Student: The target is an alpha/beta hydrolase family protein from Ligilactobacillus animalis, with this sequence: MNYPLVSGEGGTTDLKFVRCKIFAVIEKYSEYILYVLGDSYGGYLASLLTDISRIKEVIVASGFISLRYQYLFSTERSWLKEYMDKGATDFFEIVQKKRVNSPILFIQGSADETTPIIQFDILKNNMKVHKLIGFKHREKGDKLNEVLKIILSQINK

The starting minibinder is: MARRRGMSEEERERSRQYTREYRRELRELVREELKRRREEAEKSGKKVEKKGIIQISDLPDLFIFLG

The predicted pose of the binder on its target:
């Protein structure tokens, strides 16, 4: 859930780290069709990898896409404000710059109070959001199996 | 602001533990399904495209599942 600490510099440094690793994986597994999966903060980071066309699809389960909207929902998380103050990017910037070069699917619970689904309403025209009615944030057990079925349906196409 | 702007350290630790358990369950399920997919393809003789899933999890770790 909390990832401020790979460098202590917030999302910009975390994103640089993840991007470096992703490009290494793409090079190593060039014969594979590669998908990215992220949840919560990892989902935010995953959404920022959609400029990478070598990724067949990005799948975000119970994630968030906007530091600003997420901070409005979770003002107790001061690290979100610190990231914004340091100029960390959002998925909106990728969309505005027309750099969404891989498909992205958001899988969100309608009852998720940690990363609320309403923040995706401003993306309706551009992005696919699979709504799970009554699901909370990152549910385990049978509900996780339902999420897995959706993930695997993308991979098996 | 309400709720004093955050969780106690005990609540934070429970949240971190829940996150680790959730991600472990997800990894186990993904790994098992990709294995099942390979085994069914081999039994049917059908060629299976090489696919990988890169999970952005607890940094600095990324987990890679190949099938």
């Amino acid at each position: 859930m909390n990832y401020p600490l790979v460098s202590g510099e917030g999302g910009t440094t975390d994103l640089k780290f993840v991007r470096c690793k992703i490009f290494a994986v793409i090079e190593k597994y060039s014969e594979y069709i590669l998908y990215v999966l992220g949840d919560s903060y990892g989902g935010y980071l995953a959404s920022l990898l959609t400029d990478i066309s070598r990724i067949k699809e990005v799948i975000v389960a119970s994630g968030f896409i906007s530091l600003r909207y997420q901070y409005l929902f979770s003002t107790e998380r001061s690290w979100l404000k610190e990231y914004m103050d340091k100029g960390a990017t959002d998925f909106f910037e990728i969309v505005q710059k027309k750099r969404v070069n891989s498909p992205i699917l958001f899988i969100q619970g309608s009852a998720d109070e940690t990363t609320p689904i309403i923040q995706f309403d401003i993306l309706k025209n551009n992005m696919k959001v699979h709504k799970l009615i009554g699901f909370k944030h990152r549910e385990k057990g049978d509900k996780l199996n339902e999420v897995l079925k959706i993930i695997l349906s993308q991979i098996n196409k | 602001m309400a709720r004093r702007r955050g969780m106690s350290e005990e609540e934070r630790e429970r949240s971190r533990q829940y996150t680790r358990e959730y991600r472990r369950e997800l990894r186990e399920l993904v790994r098992e399904e990709l294995k099942r997919r390979r085994e069914e393809a081999e039994k049917s003789g059908k060629k299976v495209e090489k696919k990988g899933i890169i999970q952005i999890s607890d940094l600095p770790d990324l987990f890679i599942f190949l099938g």

Tutor: All structures and binding effects here are computed estimates, untested by experiment.

Student: What does K51M/L66K do, with one substitution in each binder strand?

Tutor: It is predicted to be tolerated, and the starting design remains the incumbent. M51 still lies against target I33, Y35 and I155, though without lysine's hydrogen bond to the I155 backbone. K66 keeps leucine's contacts with target Y29 and Y32, probably because its long carbon chain can rest against aromatic rings.

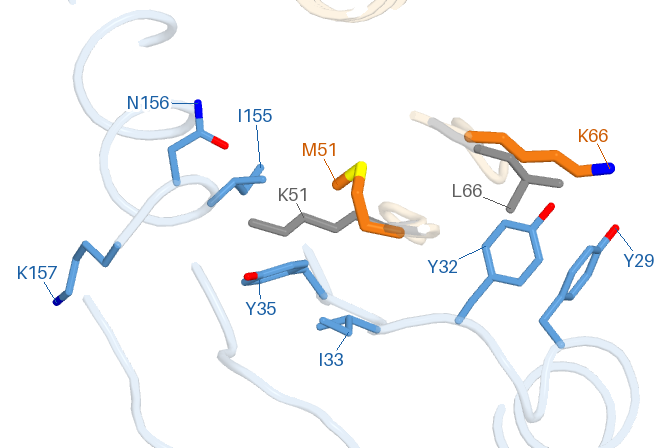
K51M/L66K is shown near target Y29, Y32, I33, Y35 and I155, with old side chains gray, new ones orange and target residues blue. Here and below, any dashes link polar atoms that lie close in one sampled model; only those that persist from model to model count as bonds in the text.

Student: What about L26F/L62A, in the binder's helix and the loop between its strands?

Tutor: Predicted binding is weaker. The bulkier F26 keeps target L37 but trades L144 for L148, while A62 loses leucine's contact with target K21. Either an awkward ring or the shortened side chain could be responsible.

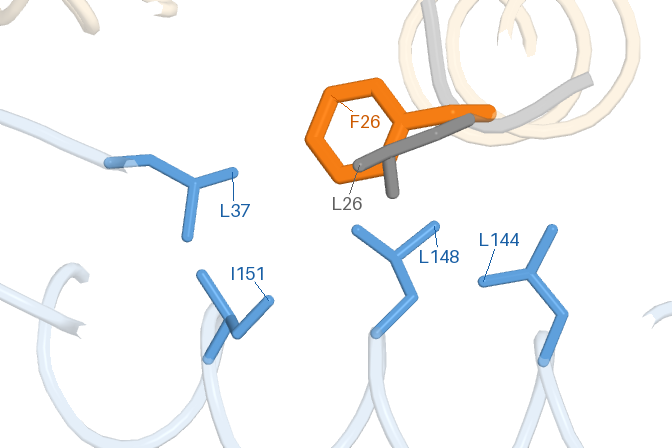
L26F is shown among target L37, L144, L148 and I151.

Student: And L29D/I54Q, in the helix and first strand?

Tutor: This variant is predicted to be severely damaging. D29 keeps target L148 but loses L144. Binder I54 nestles against target I22, V25 and V36 and makes backbone hydrogen bonds with Y35 and L37; Q54 keeps none of this, and the binder moves. Both substitutions put polar groups against hydrophobic surfaces, a likely cause.

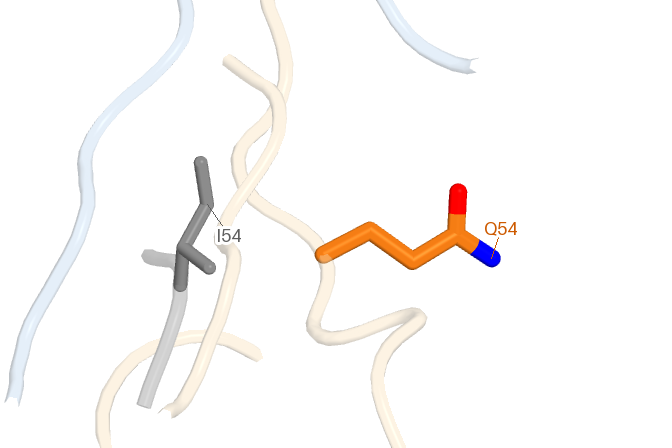
I54Q is shown with the old binder laid onto the new pose.

Student: How does R37H/G52F fare?

Tutor: It is predicted to be damaging. On the helix, H37 meets target N156 more fully than arginine does. In the first strand, F52 retains glycine's backbone bonds to target I33 and Y35 and adds contacts with V25, Y29, Y32 and L34. However, binder K51 and I54 lose some packing, so the ring may crowd its neighbors.

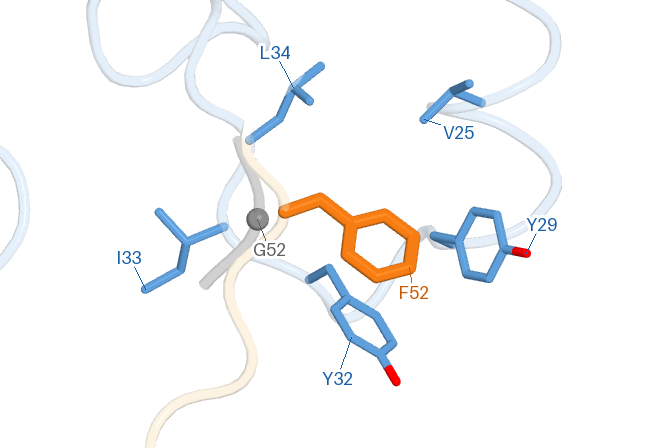
G52F appears beside target V25, Y29, Y32, I33 and L34.

Student: What happens with Y18N/D58I?

Tutor: The variant has weaker predicted binding. The helix's Y18 lies against target R138 and K140 and bonds to the R138 backbone, whereas N18 offers only a hydrogen bond to K140. In the loop, I58 loses aspartate's hydrogen bond and packing with target Y3. Either loss could matter.

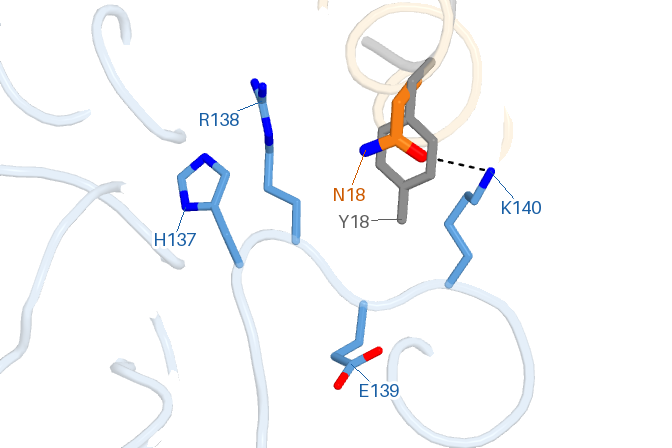
Y18N is shown near target H137, R138, E139 and K140.

Student: And Q55K/I64T, in the two strands?

Tutor: That pair is predicted to be damaging. Where glutamine only grazes the target, K55 contacts L37 and forms a salt bridge with D39. But the smaller, more polar T64 loses target V25, and binder K51 and L59 also lose packing. These losses may outweigh the new charge pair.

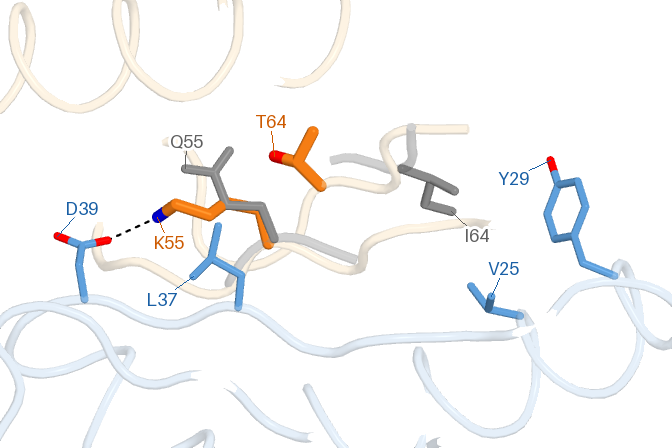
Q55K/I64T appears with target V25, Y29, L37 and D39.

Student: What does T19I/Y22F do in the helix?

Tutor: It is predicted to be advantageous and becomes the incumbent. I19 gives up threonine's hydrogen bond to target R138. As the binder resettles, F22 leaves target D39, R138, E139 and K140, keeps L144, and reaches L37 and L148. Binder S15 now bonds to target R138, and binder E21 to the target G141 backbone. A ring without a hydroxyl plausibly suits the leucine patch, though neither substitution can take sole credit.

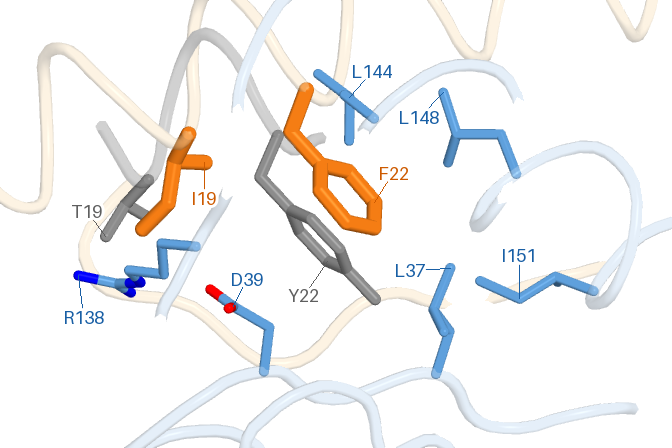
T19I/Y22F is shown near target L37, D39, R138, L144 and L148, with the old binder overlaid on the new pose.

Student: From that incumbent, what about F22L/L29M?

Tutor: Predicted binding is about the same, so neither is carried forward. L22 keeps target L144 but loses L37 and L148. Farther along the helix, M29 retains target L148, K149 and L152 and adds N145. Both positions seem to accept another hydrophobic side chain, at least together.

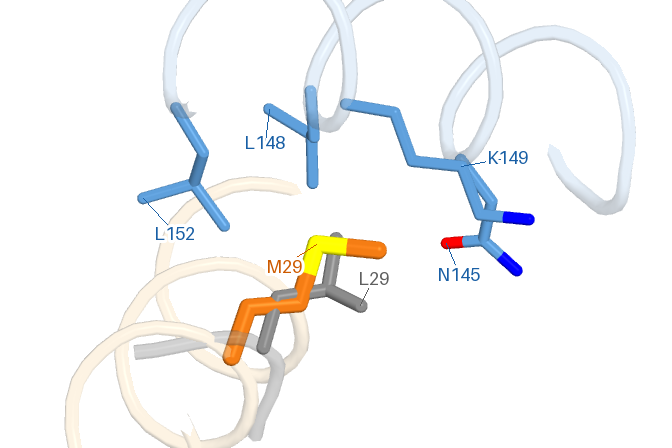
L29M appears beside target N145, L148, K149 and L152.

Student: And K50R/S57R, in the loops flanking the first strand?

Tutor: Predicted binding is much weaker. Binder K50 contacts target E31 and Y32 and pairs its backbone with I33; R50 only skims Y32 and I33. R57 finds no lasting partner, where serine brushes target Y3. Loosening at the strand's entrance may explain the result, but either arginine could cause it.

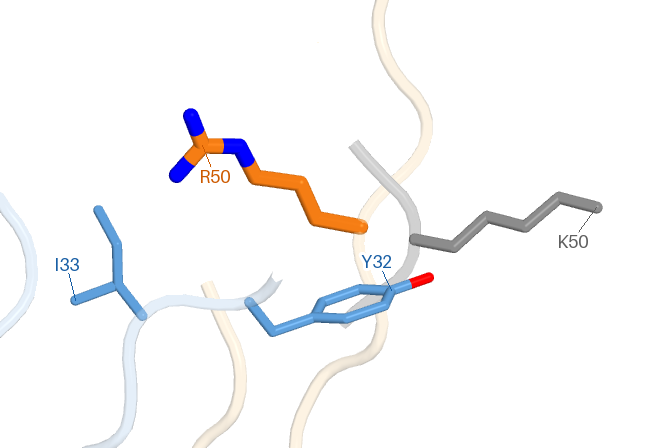
K50R is shown near target Y32 and I33, with the old binder superimposed on the new pose.

Student: How does S15T/K51W compare?

Tutor: It is predicted to be tolerated, leaving the incumbent in place. In the helix, T15 loses serine's hydrogen bond to target R138. In the strand, W51 keeps target I33, loses Y35, and rests against I155 instead of bonding to its backbone. There appears to be room for a large side chain here.

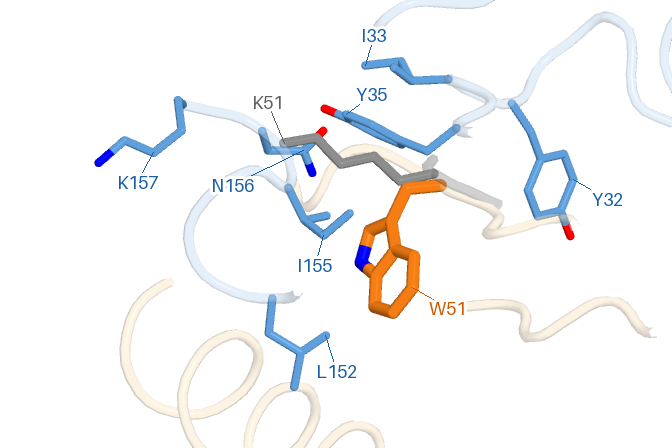
K51W is shown with nearby target residues, including I33, Y35 and I155.

Student: What about R37Q/I54L?

Tutor: This variant is predicted to be damaging. Q37, like arginine, only grazes target N156. L54 loses target I22, V25 and V36 and the backbone bonds to Y35 and L37, meeting Y29 as the binder moves. Since the glutamine variant also loses this pairing, isoleucine's shape may matter: branching next to the backbone generally favors strands.

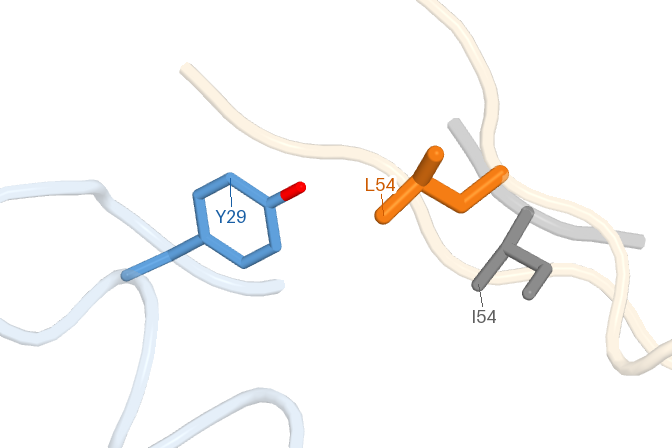
I54L appears beside target Y29, with the old binder laid onto the new pose.

Student: And S57D/F65L?

Tutor: Predicted binding is essentially unchanged, and the incumbent stays. In the loop, D57 brushes target L5 instead of Y3. In the second strand, L65 keeps phenylalanine's contacts with target Y29 and Y32, suggesting that they need no aromatic partner.

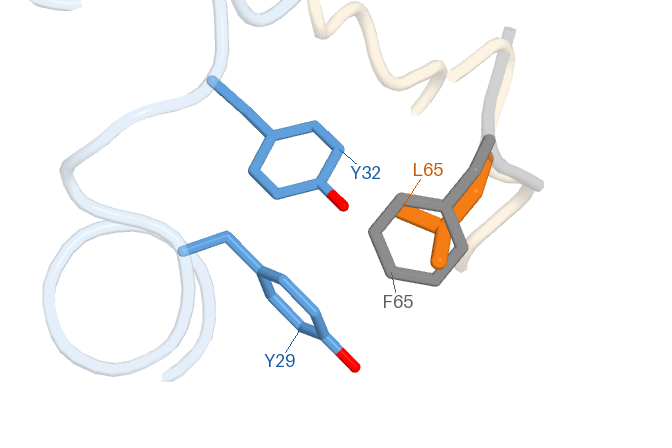
F65L is shown against target Y29 and Y32.

Student: What comes of the loop substitutions R5A/D61E?

Tutor: They are predicted to be tolerated, without replacing the incumbent. A5 loses arginine's salt bridge to target E82 and touches G8, while the longer E61 makes fuller contact with target K21. The salt bridge seems either dispensable or compensated.

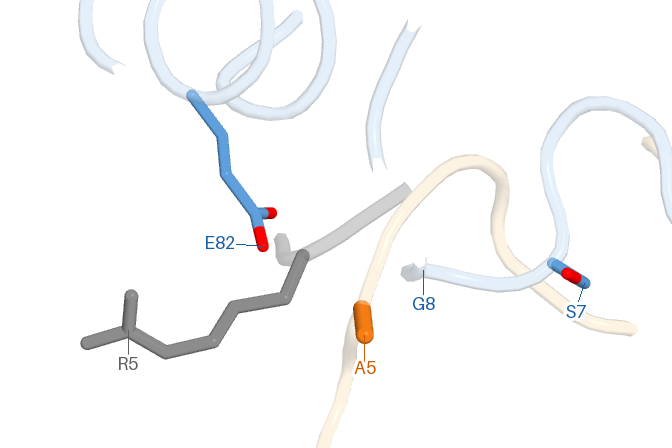
R5A appears with target S7, G8 and E82.

Student: How about S57Q/L59M, between the strands?

Tutor: Here predicted binding is weaker. Q57 reaches target D39, where serine only brushes Y3, and neither leucine nor methionine at binder position 59 has a stable partner. The binder repositions, but the contacts do not explain the decline.

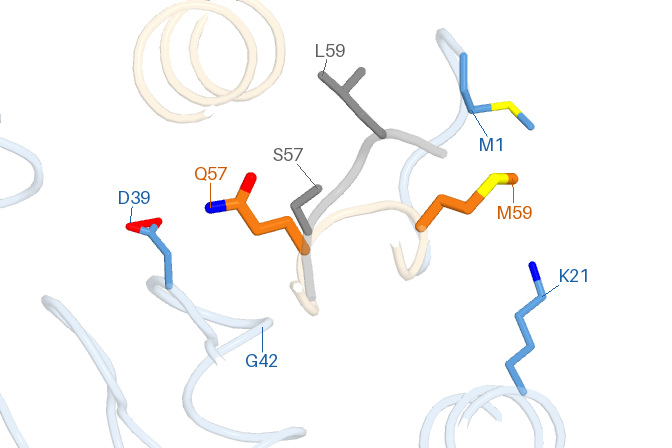
S57Q/L59M is shown near target M1, K21, D39 and G42, with the old binder overlaid on the new pose.

Student: And E33D/L59K?

Tutor: It is predicted to be severely damaging. On the helix, D33 keeps glutamate's hydrogen bond to target N156 and touches L152. In the loop, K59 gains target F17. Those changes look harmless, but the binder moves, losing the bonds from its E21 to target G141 and its K50 to target I33. That wider disruption may be the cost.

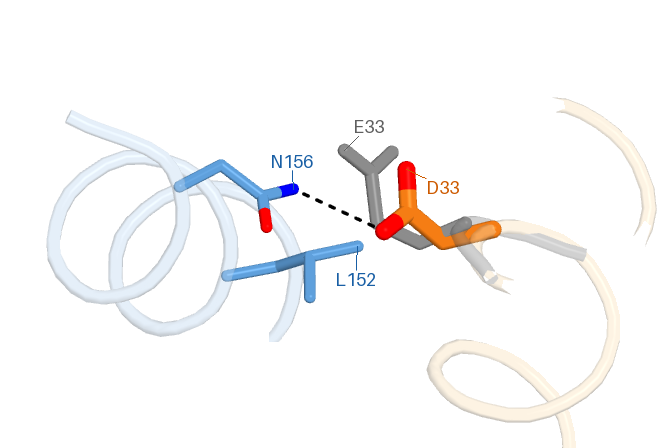
E33D appears beside target L152 and N156.

Student: What does E11L/D58L do?

Tutor: Weaker binding is predicted. Early in the helix, L11 cannot keep glutamate's salt bridge to target R77. L58 leaves the vicinity of target Y3 and L5 for K21 and I22, and binder K50 loses its backbone pairing in the altered pose. A hydrophobic residue might pull the loop out of place, though the lost salt bridge could also contribute.

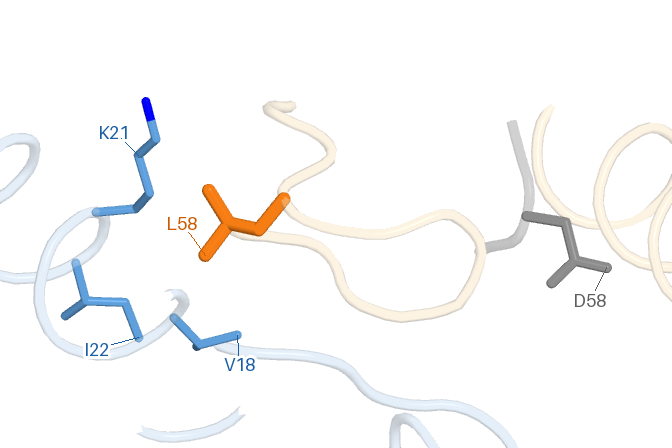
D58L is shown near target V18, K21 and I22, with the old binder superimposed on the new pose.

Student: What about K51L/D58E?

Tutor: Predicted binding is stronger, making this variant the incumbent. L51 sits against target Y35 and I155, giving up lysine's I33 contact and its bond to the I155 backbone. E58 forms a salt bridge with target R138, whereas the shorter aspartate only skims Y3 and L5. Binder R37 also gains a bond to the target I155 backbone. Other variants with hydrophobic residues at 51 are merely tolerated, which points toward E58 without isolating it.

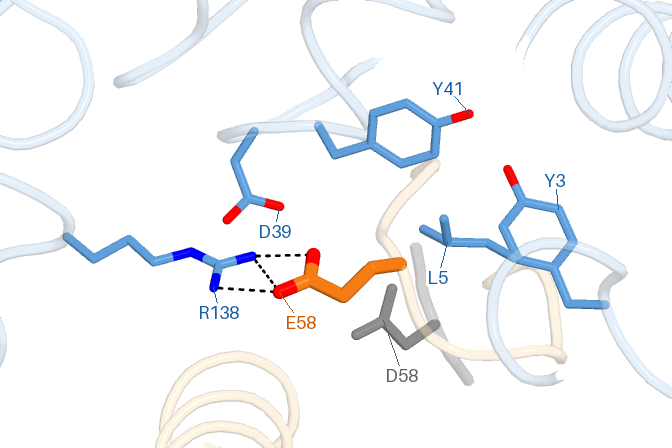
D58E appears among target Y3, L5, D39, Y41 and R138.

Student: On that background, how does Y18Q/E21K fare in the helix?

Tutor: It is predicted to be highly damaging. Q18 keeps target R138 but loses tyrosine's contacts with K140 and L144. K21 loses glutamate's packing against the same two residues and its bond to the target G141 backbone. Removing the ring and placing a positive charge near target K140 may both hurt.

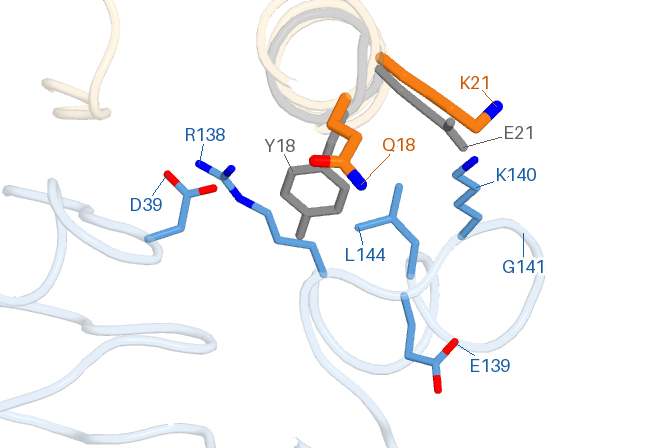
Y18Q/E21K is shown with target residues including R138, K140, G141 and L144.

Student: And A2S/I53V?

Tutor: Predicted binding is far weaker. Near the binder's N terminus, S2 grazes target S78, where alanine has no regular partner. In the first strand, V53 loses isoleucine's contacts with target L37 and I155, and the binder moves. Valine is also branched next to the backbone, so its shorter reach is the likelier problem.

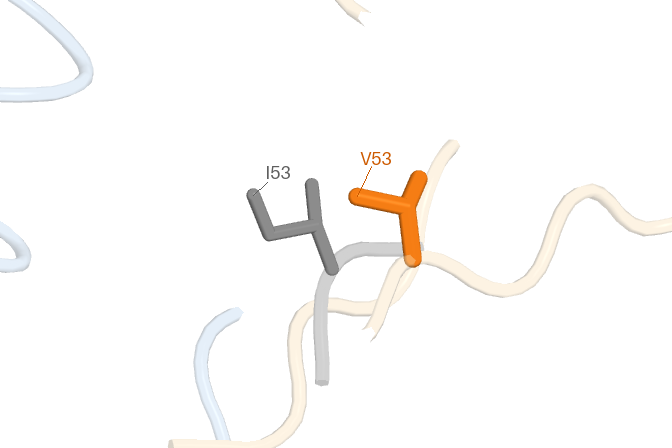
I53V is shown with the old binder laid onto the new pose.

Student: Which design comes out best overall?

Tutor: The one carrying T19I/Y22F/K51L/D58E, which has a confidently modeled interface and stronger predicted binding than the start: MARRRGMSEEERERSRQYIREFRRELRELVREELKRRREEAEKSGKKVEKLGIIQISELPDLFIFLG

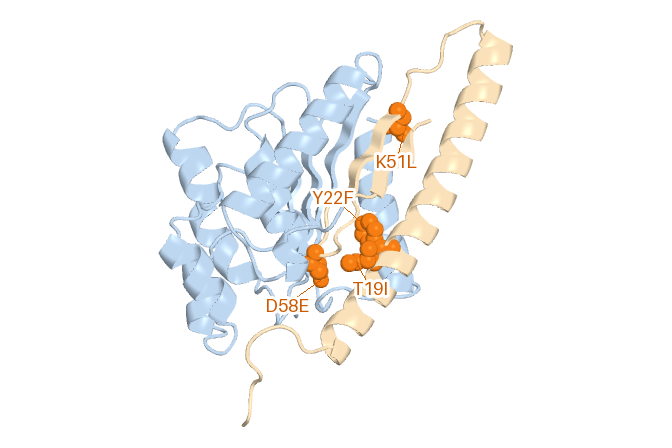
The final complex shows the target in pale blue and the binder in pale orange, with the T19I/Y22F/K51L/D58E side chains as orange spheres.

Student: So what does this target want from a binder?

Tutor: The predictions favor a strand whose backbone, at binder positions 50, 52, 54 and 56, pairs with target I33, Y35 and L37. They favor keeping binder K50, G52 and the isoleucines: I53 against target L37 and I155, I54 against I22 and V25, and I56, never substituted, against the patch around V18 and L45.

On the helix, they favor hydrophobic side chains at 22, 26 and 29 facing target L37, L144 and L148, with binder Y18 and E21 beside target K140. In the loop, glutamate at 58 reaches target R138. Binder positions 51, 65 and 66 appear more forgiving.

Because the substitutions come in pairs, individual preferences remain inferences. Still, the predictions argue against shortening binder I53, replacing I54, adding bulk at 52, putting polar groups on the hydrophobic patches, reversing the charge at 21, making 58 hydrophobic, or placing positive residues at 57 or 59. Above all, they favor preserving the strand pairing, since every variant that loses part of it has weaker predicted binding, whatever contacts it gains.